A phenylalanine lay at the heart of this site, in a hydrophobic patch between helices, with serines and charged side chains around the rim. The target was a bacterial tyrosine-type recombinase/integrase, and the binder was a 68-residue minibinder.

Target sequence: MTRLAPHVSAFLRETLAHQRGASQHTCDSYASSFQLLFEFAAKRLNVSPSSLALEQLDAGMISAFLEYLEDERQNSPETRNVRLAAIRSFFHFLEYREPIALEQIRRVLGIPYKKTDSRLVPYLLEKEVRALLDAPDPTTREGIRDRAMLHLAICGGLRVSELTGLQMTDVALLSMSIRVHGKGRRERALPLWKVTANALRAWIAVRGTARVPELFVNARGDAMSRWGFAYVLKHHVEAASQKCPSLLQKRVSPHVLRHYVPFLTMSCNSTKGLVFRVNM

Starting binder: MRKRLLIYLLSFLKALADEEYRAELERYVERLQRNPERASERELDRAYEALRRGNPDAARAYRRVRRA

The two are predicted to dock like this:
Amino acid sequence: MTRLAPHVSAFLRETLAHQRGASQHTCDSYASSFQLLFEFAAKRLNVSPSSLALEQLDAGMISAFLEYLEDERQNSPETRNVRLAAIRSFFHFLEYREPIALEQIRRVLGIPYKKTDSRLVPYLLEKEVRALLDAPDPTTREGIRDRAMLHLAICGGLRVSELTGLQMTDVALLSMSIRVHGKGRRERALPLWKVTANALRAWIAVRGTARVPELFVNARGDAMSRWGFAYVLKHHVEAASQKCPSLLQKRVSPHVLRHYVPFLTMSCNSTKGLVFRVNM
Amino acid sequence: MRKRLLIYLLSFLKALADEEYRAELERYVERLQRNPERASERELDRAYEALRRGNPDAARAYRRVRRA
């Protein structure tokens, strides 16, 4: 029986070592997905989580888990697909490392995503995310602002209402964190990756003194609205589509930005990509 | 930077810990995640010991990364 902990550790190490810009939201989403899976599998097998083996996470177990998410936890098909995407990333990592499990891996990777009722939910590729993050003009105040907003939306996983509600006093760059005011008066500290903190630092340096406490302001000096951010996003999607035409075919909205999941490969030089979603 | 990696590793490996130790481990990991660059070695050791009690294999995997 193959122990899970060494494989989970290696998967995480490879992911972070090769993708330094991996979103904190994506990492939290993966941790949540695996916690739910391992709890479900242990309960279904009537064993402790510490005794779970890789061989027990077969296609039957994964399929039952996905049904559990929808039936018992009332997850949307979109959330189910995000959980499946995390599982597929792990099994893709194993594909070149566990040849004895190759048949199991192929069957797990064959589990289809669920179709949504009204549309295909777009997944942004790492290439598309990079094109979008690079689209704002770094020589203008507005471009520096927009890059910081996009970094927080994509890499920090903030809702648009959380992003536009951030205040200058919420930012603690020395601690590499921001305070996010969530639903129901709840607050959370969001740790920042270096690239996100650098984008914020650049914006704060050129933001100057504004008449409002909100971190992000429009050209008139008022707090950025949700509509203002949506307009900004549409503009940069169009610009980024010159390098990534597939962005025009996707209906990229602020909601979609939170569904980005970093591309995971066996090598940082690989051009092979996996379509991932950022968990909501 | 290195402490941030260790804290993320703990957040993944806690899911493989037996339930009686997971609540304690989750509390330690949550505290560590609030200020990862200022996490003390003592705080990391407490999380490690909870992990070791809940899953010795996971603790060994964590130690391998921490020592590297």

Every structure and binding effect described here, however believable, was computed and not measured. The binder's first helix lay along the patch, with its Phe12 against target Phe34 and its neighbours. Each round altered the baseline, meaning the best design up to that point.

Round one changed binder Leu9 to Gln and Ser11 to Arg, and predicted affinity rose. Gln9 kept the leucine's packing against target Ser9 and Leu12 while adding hydrogen bonds to the side chain and backbone of that serine. Ser11 had only grazed target Ala31, whereas Arg11 lay against it and formed a salt bridge with target Asp28. Either new polar pairing could have helped, and both replacements entered the baseline.

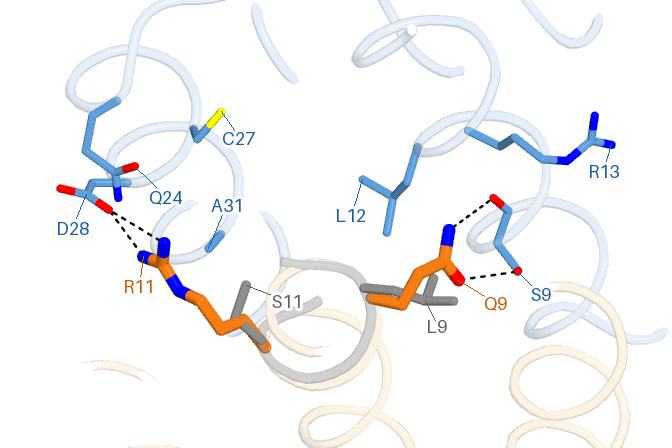
Leu9 to Gln and Ser11 to Arg near target Ser9, Leu12, Asp28 and Ala31, with old side chains gray, new ones orange and target residues blue. Throughout, dashed lines are the polar contacts of just the one model drawn; only those that persist from model to model count as bonds in the text.

Gly54 to Leu, in the binder's third helix, came next and scored far below the baseline. The glycine had just brushed target Ser50, and the variant could not be placed reliably. A leucine may have lacked room there, or the fold may have needed glycine's backbone freedom.

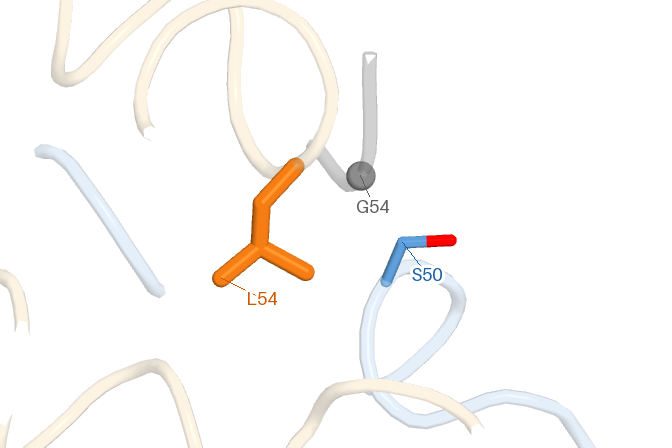
Gly54 to Leu beside target Ser50, with the variant laid onto the earlier pose.

With Asp18 to Phe and Arg22 to Gln, predicted binding was much weaker. Binder Asp18, in the loop after the first helix, had hydrogen-bonded to target Ser48 and Ser50, and Arg22, in the second helix, had formed a salt bridge with target Glu39. No convincing complex emerged. A phenyl ring cannot replace those hydrogen bonds, nor a glutamine that charge, but the two losses could not be weighed separately.

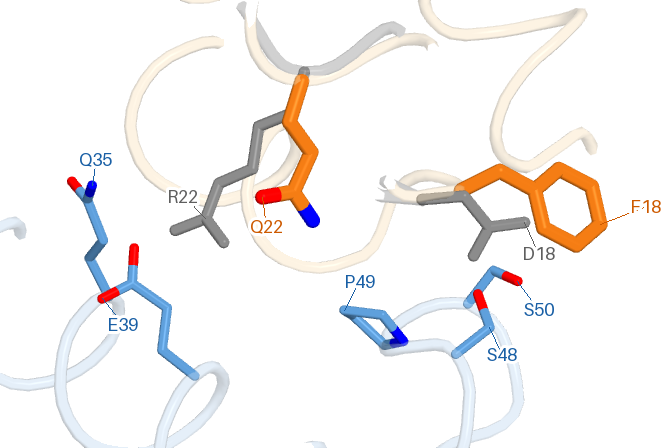
Asp18 to Phe and Arg22 to Gln near target Glu39, Ser48 and Ser50.

Changing Asp57 to Glu in the fourth helix left predicted affinity essentially level. Both acids formed a salt bridge with target Arg3, and the longer one also reached target Pro6. The extra touch brought no evident benefit, and Asp57 stayed.

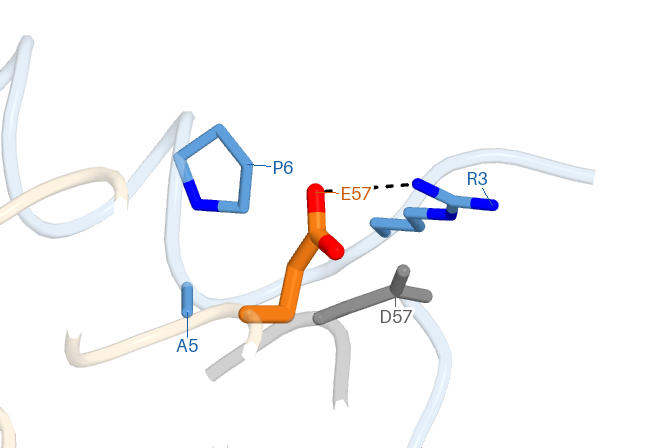
Asp57 to Glu beside target Arg3 and Pro6.

The following round combined Tyr8 to Trp with Asn55 to His, and predicted affinity fell steeply. Binder Tyr8 had rested on target Leu16 and Cys27, and Asn55, in a loop, on target Ser50. Both replacements added bulk, but with no dependable model of the complex, neither could be singled out.

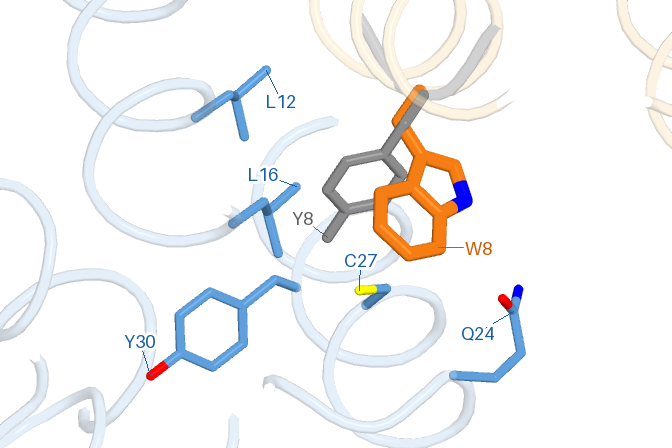
Tyr8 to Trp near target Leu12, Leu16 and Cys27, with the variant laid onto the earlier pose.

Tyr8 to Trp was then paired with Ala61 to Leu, and the design scored below the baseline. Trp8 kept the tyrosine's partners and added target Leu12. In the fourth helix, Leu61 met target Arg13, where the alanine had skimmed target Ala5, Pro6 and Ser9. Meanwhile binder Gln9 lost its hold on target Ser9, so the added bulk may have disturbed a useful contact. Since tryptophan was compatible with a bound model here, the previous collapse may have owed something to His55.

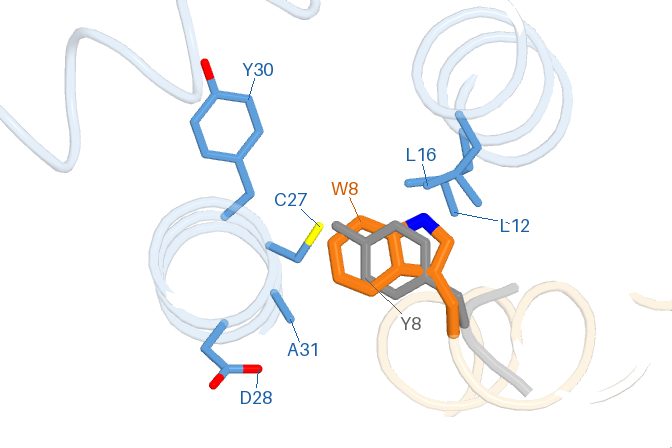
Tyr8 to Trp among target Leu12, Leu16, Cys27 and Tyr30.

Predicted binding was stronger after Leu5 to Gln, near the start of the first helix. The leucine had no consistent partner in the baseline, and the glutamine only grazed target Ala17. Elsewhere, binder Arg60 no longer sat close to the like-charged target Arg3. The contacts offered no firm explanation, although a polar side chain may have suited a largely exposed position. Gln5 was carried forward.

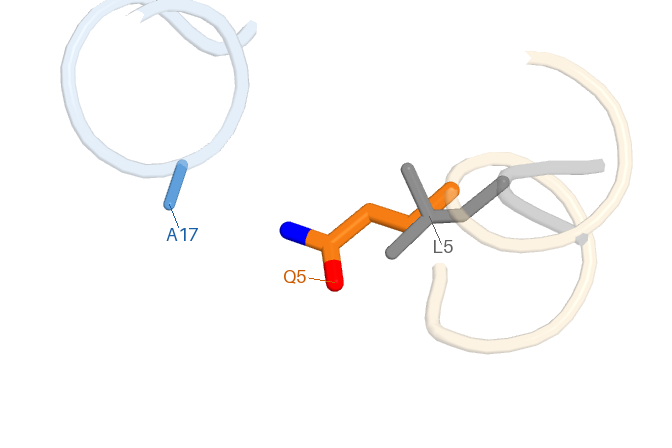
Leu5 to Gln near target Ala17.

Phe12 to Met together with Asn55 to Gln scored far below the baseline. Binder Phe12 had sat against target Leu12, Tyr30, Ala31 and Phe34, and the variant found no trustworthy position on the target. Flexible methionine may have fitted the patch poorly, but this was also the second such result in a design that replaced Asn55, the neighbour of target Ser50.

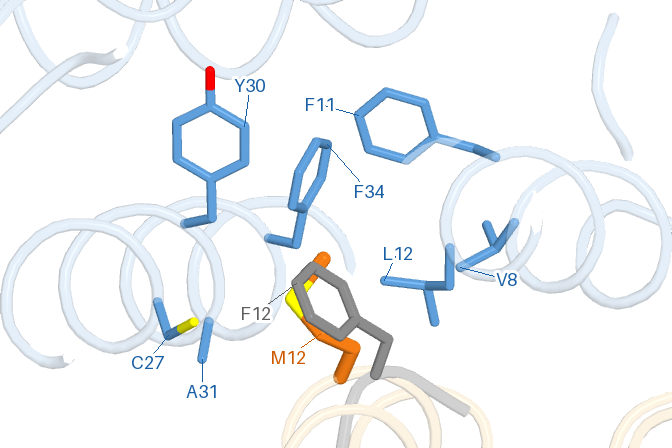
Phe12 to Met facing target Leu12, Tyr30, Ala31 and Phe34.

When Phe12 to Val was made alone, predicted affinity rose. Valine still touched target Leu12, Ala31 and Phe34, giving up Tyr30, and binder Asp18 lost its hydrogen bond to target Ser48. The patch therefore did not need an aromatic ring, and a compact hydrophobic group perhaps let the helix seat more comfortably. Val12 joined the baseline.

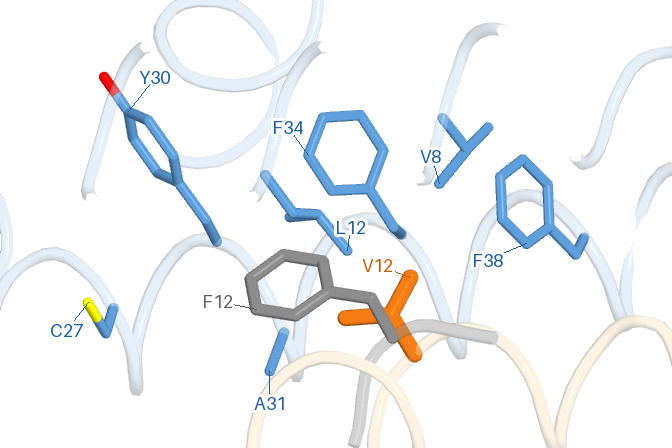
Phe12 to Val facing target Leu12, Ala31 and Phe34.

Asp18 to Glu with Val65 to Leu made predicted binding much weaker. Glu18 hydrogen-bonded to target Ser48 and Ser50 but lacked the aspartate's bond to the Ser50 backbone. In the fourth helix, Leu65 settled against target Arg13, which the valine had scarcely reached. The longer acid may have spoiled the loop's geometry, though the leucine could equally have contributed.

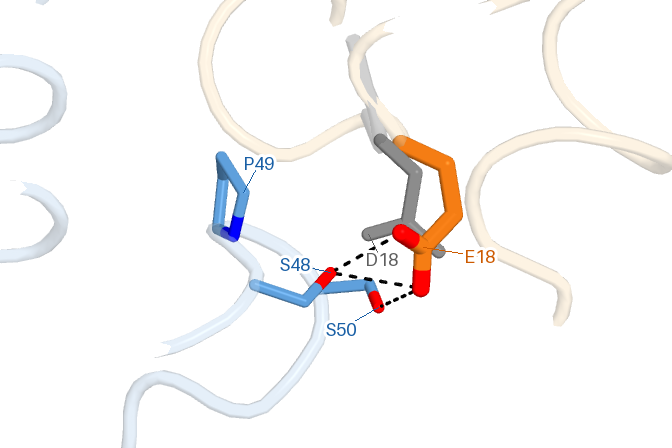
Asp18 to Glu beside target Ser48, Pro49 and Ser50.

For Lys14 to Tyr, in the first helix, predicted affinity fell. The lysine had donated a hydrogen bond to target Gln35, while the tyrosine merely leaned on it. A new bond from the binder's Arg11 backbone to the same glutamine apparently did not compensate, suggesting that this rim position favored a flexible polar donor.

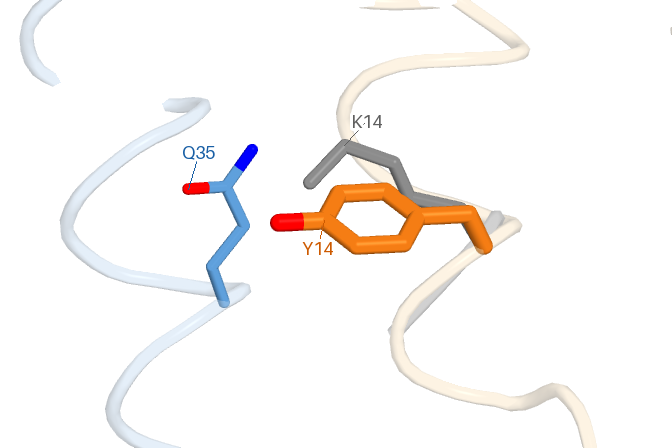
Lys14 to Tyr beside target Gln35.

Ala15 to Gly scored about even with the baseline. The alanine had nestled against target Gln35 and Phe38, whereas glycine made only glancing contact with target Phe38 and Pro49, and the salt bridge from binder Arg22 to target Glu39 disappeared. Neither the methyl group nor that bridge seemed essential, but Ala15 was retained.

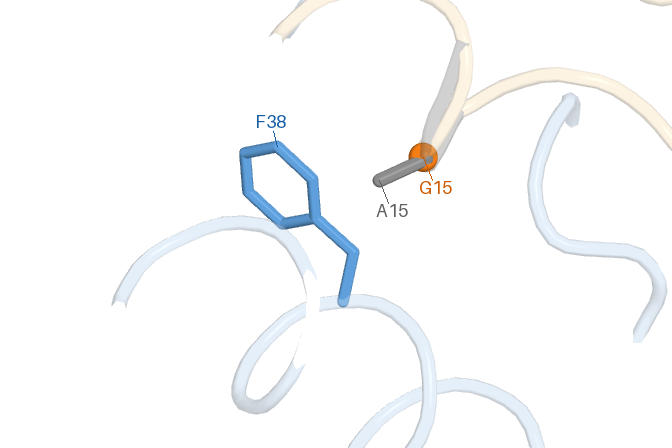
Ala15 to Gly near target Phe38, with the old binder laid onto the new pose.

The next round reverted Gln9 to Leu and Arg11 to Ser, and predicted binding was weaker. The hydrogen bonds to target Ser9 and the salt bridge to target Asp28 vanished. Binder Lys14 also released target Gln35, which bonded to the Ser11 backbone instead. The result supported the earlier pair without dividing the credit.

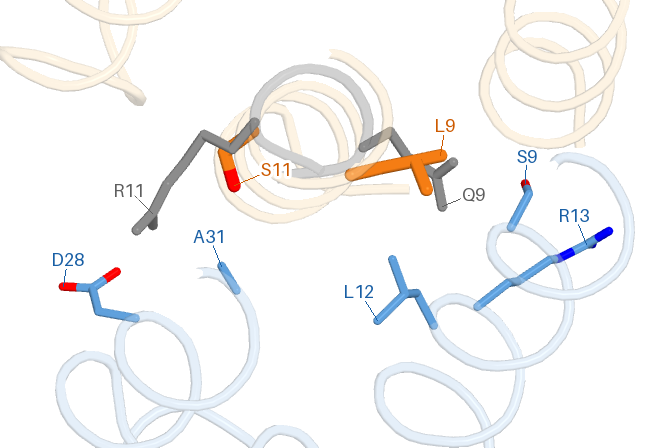
Gln9 to Leu and Arg11 to Ser near target Ser9, Leu12, Asp28 and Ala31.

Gln9 to Leu by itself also scored below the baseline. Leucine covered target Ser9 and Leu12 as before but could not hydrogen-bond, and binder Leu13 lost touch with target Ala5. This isolated a benefit of glutamine, probably because it could both pack against the leucine and satisfy the serine.

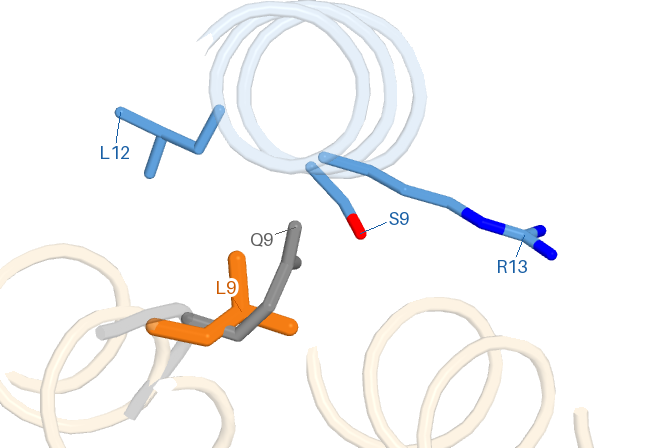
Gln9 to Leu beside target Ser9 and Leu12.

Predicted affinity fell with Arg11 to Gln and Val12 to Tyr. Gln11 reduced the salt bridge with target Asp28 to a neutral hydrogen bond. Tyr12 spread beyond the valine's footprint to target Val8, Leu16, Cys27 and Tyr30 and bonded to the Cys27 backbone, while binder Tyr8 lost target Leu16. The lost charge, crowding between the two rings, or both may have outweighed the broader contact.

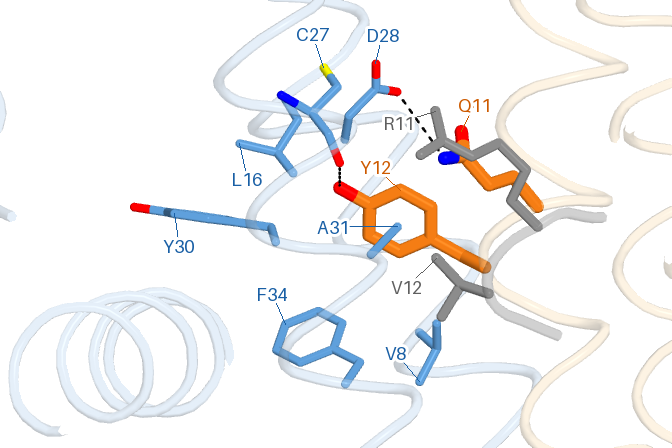
Val12 to Tyr and Arg11 to Gln near target Cys27, Asp28, Tyr30 and Phe34.

Tyr8 to Phe with Arg63 to Glu scored above the baseline, and both were kept. Phe8 retained target Leu12, Leu16 and Cys27 and added Thr15 and Tyr30, so shedding the hydroxyl may have let the ring settle further into a mostly nonpolar surface. Position 63, in the fourth helix, had no consistent target partner in either form, but an indirect effect of reversing its charge could not be excluded.

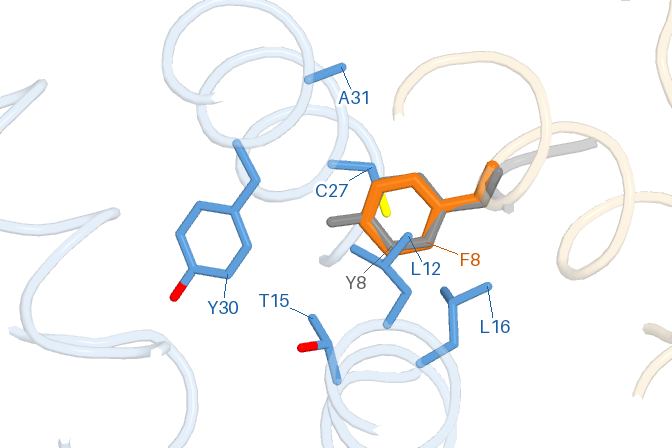
Tyr8 to Phe among target Leu12, Thr15, Leu16, Cys27 and Tyr30.

That design was the best overall, carrying Gln5, Phe8, Gln9, Arg11, Val12 and Glu63. Its interface was modelled with confidence, and its predicted binding was far stronger than the starting design's.

Final binder: MRKRQLIFQLRVLKALADEEYRAELERYVERLQRNPERASERELDRAYEALRRGNPDAARAYERVRRA

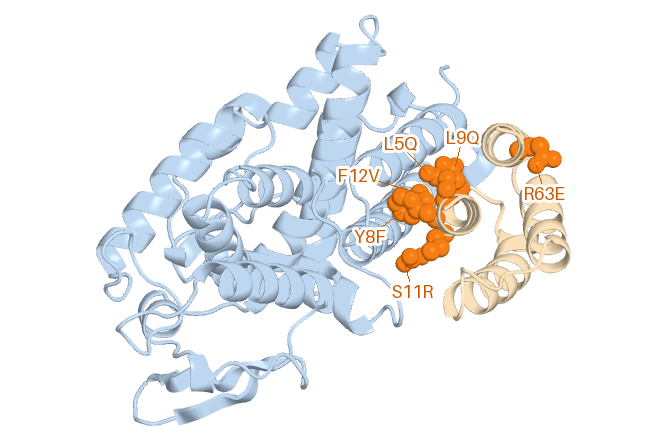
The final complex, with the target pale blue, the binder pale orange and the side chains that differ from the start as orange spheres.

Taken together, the predictions favored a first helix with a well-fitted hydrophobic face and polar edges. At the centre, they preferred valine to phenylalanine at binder position 12, against target Leu12, Ala31 and Phe34. Phenylalanine at 8 covered the area around target Cys27 and Tyr30, and the untested binder Leu13 and Leu16 covered that around target Ala5. At the edges, they favored glutamine at 5, glutamine at 9 for target Ser9, lysine at 14 for target Gln35 and, less certainly, arginine at 11 for target Asp28. Either acid served at 57 opposite target Arg3, and either alanine or glycine at 15.

The region around target Ser50 appeared least forgiving. Every design that altered binder Asp18, Gly54 or Asn55 scored far lower, although only the glycine was changed alone. The predictions thus favored leaving those residues intact and avoiding bulk added merely to touch more of the target, since tryptophan at 8, tyrosine at 12 and leucine at 61 or 65 appeared only in designs with weaker predicted binding.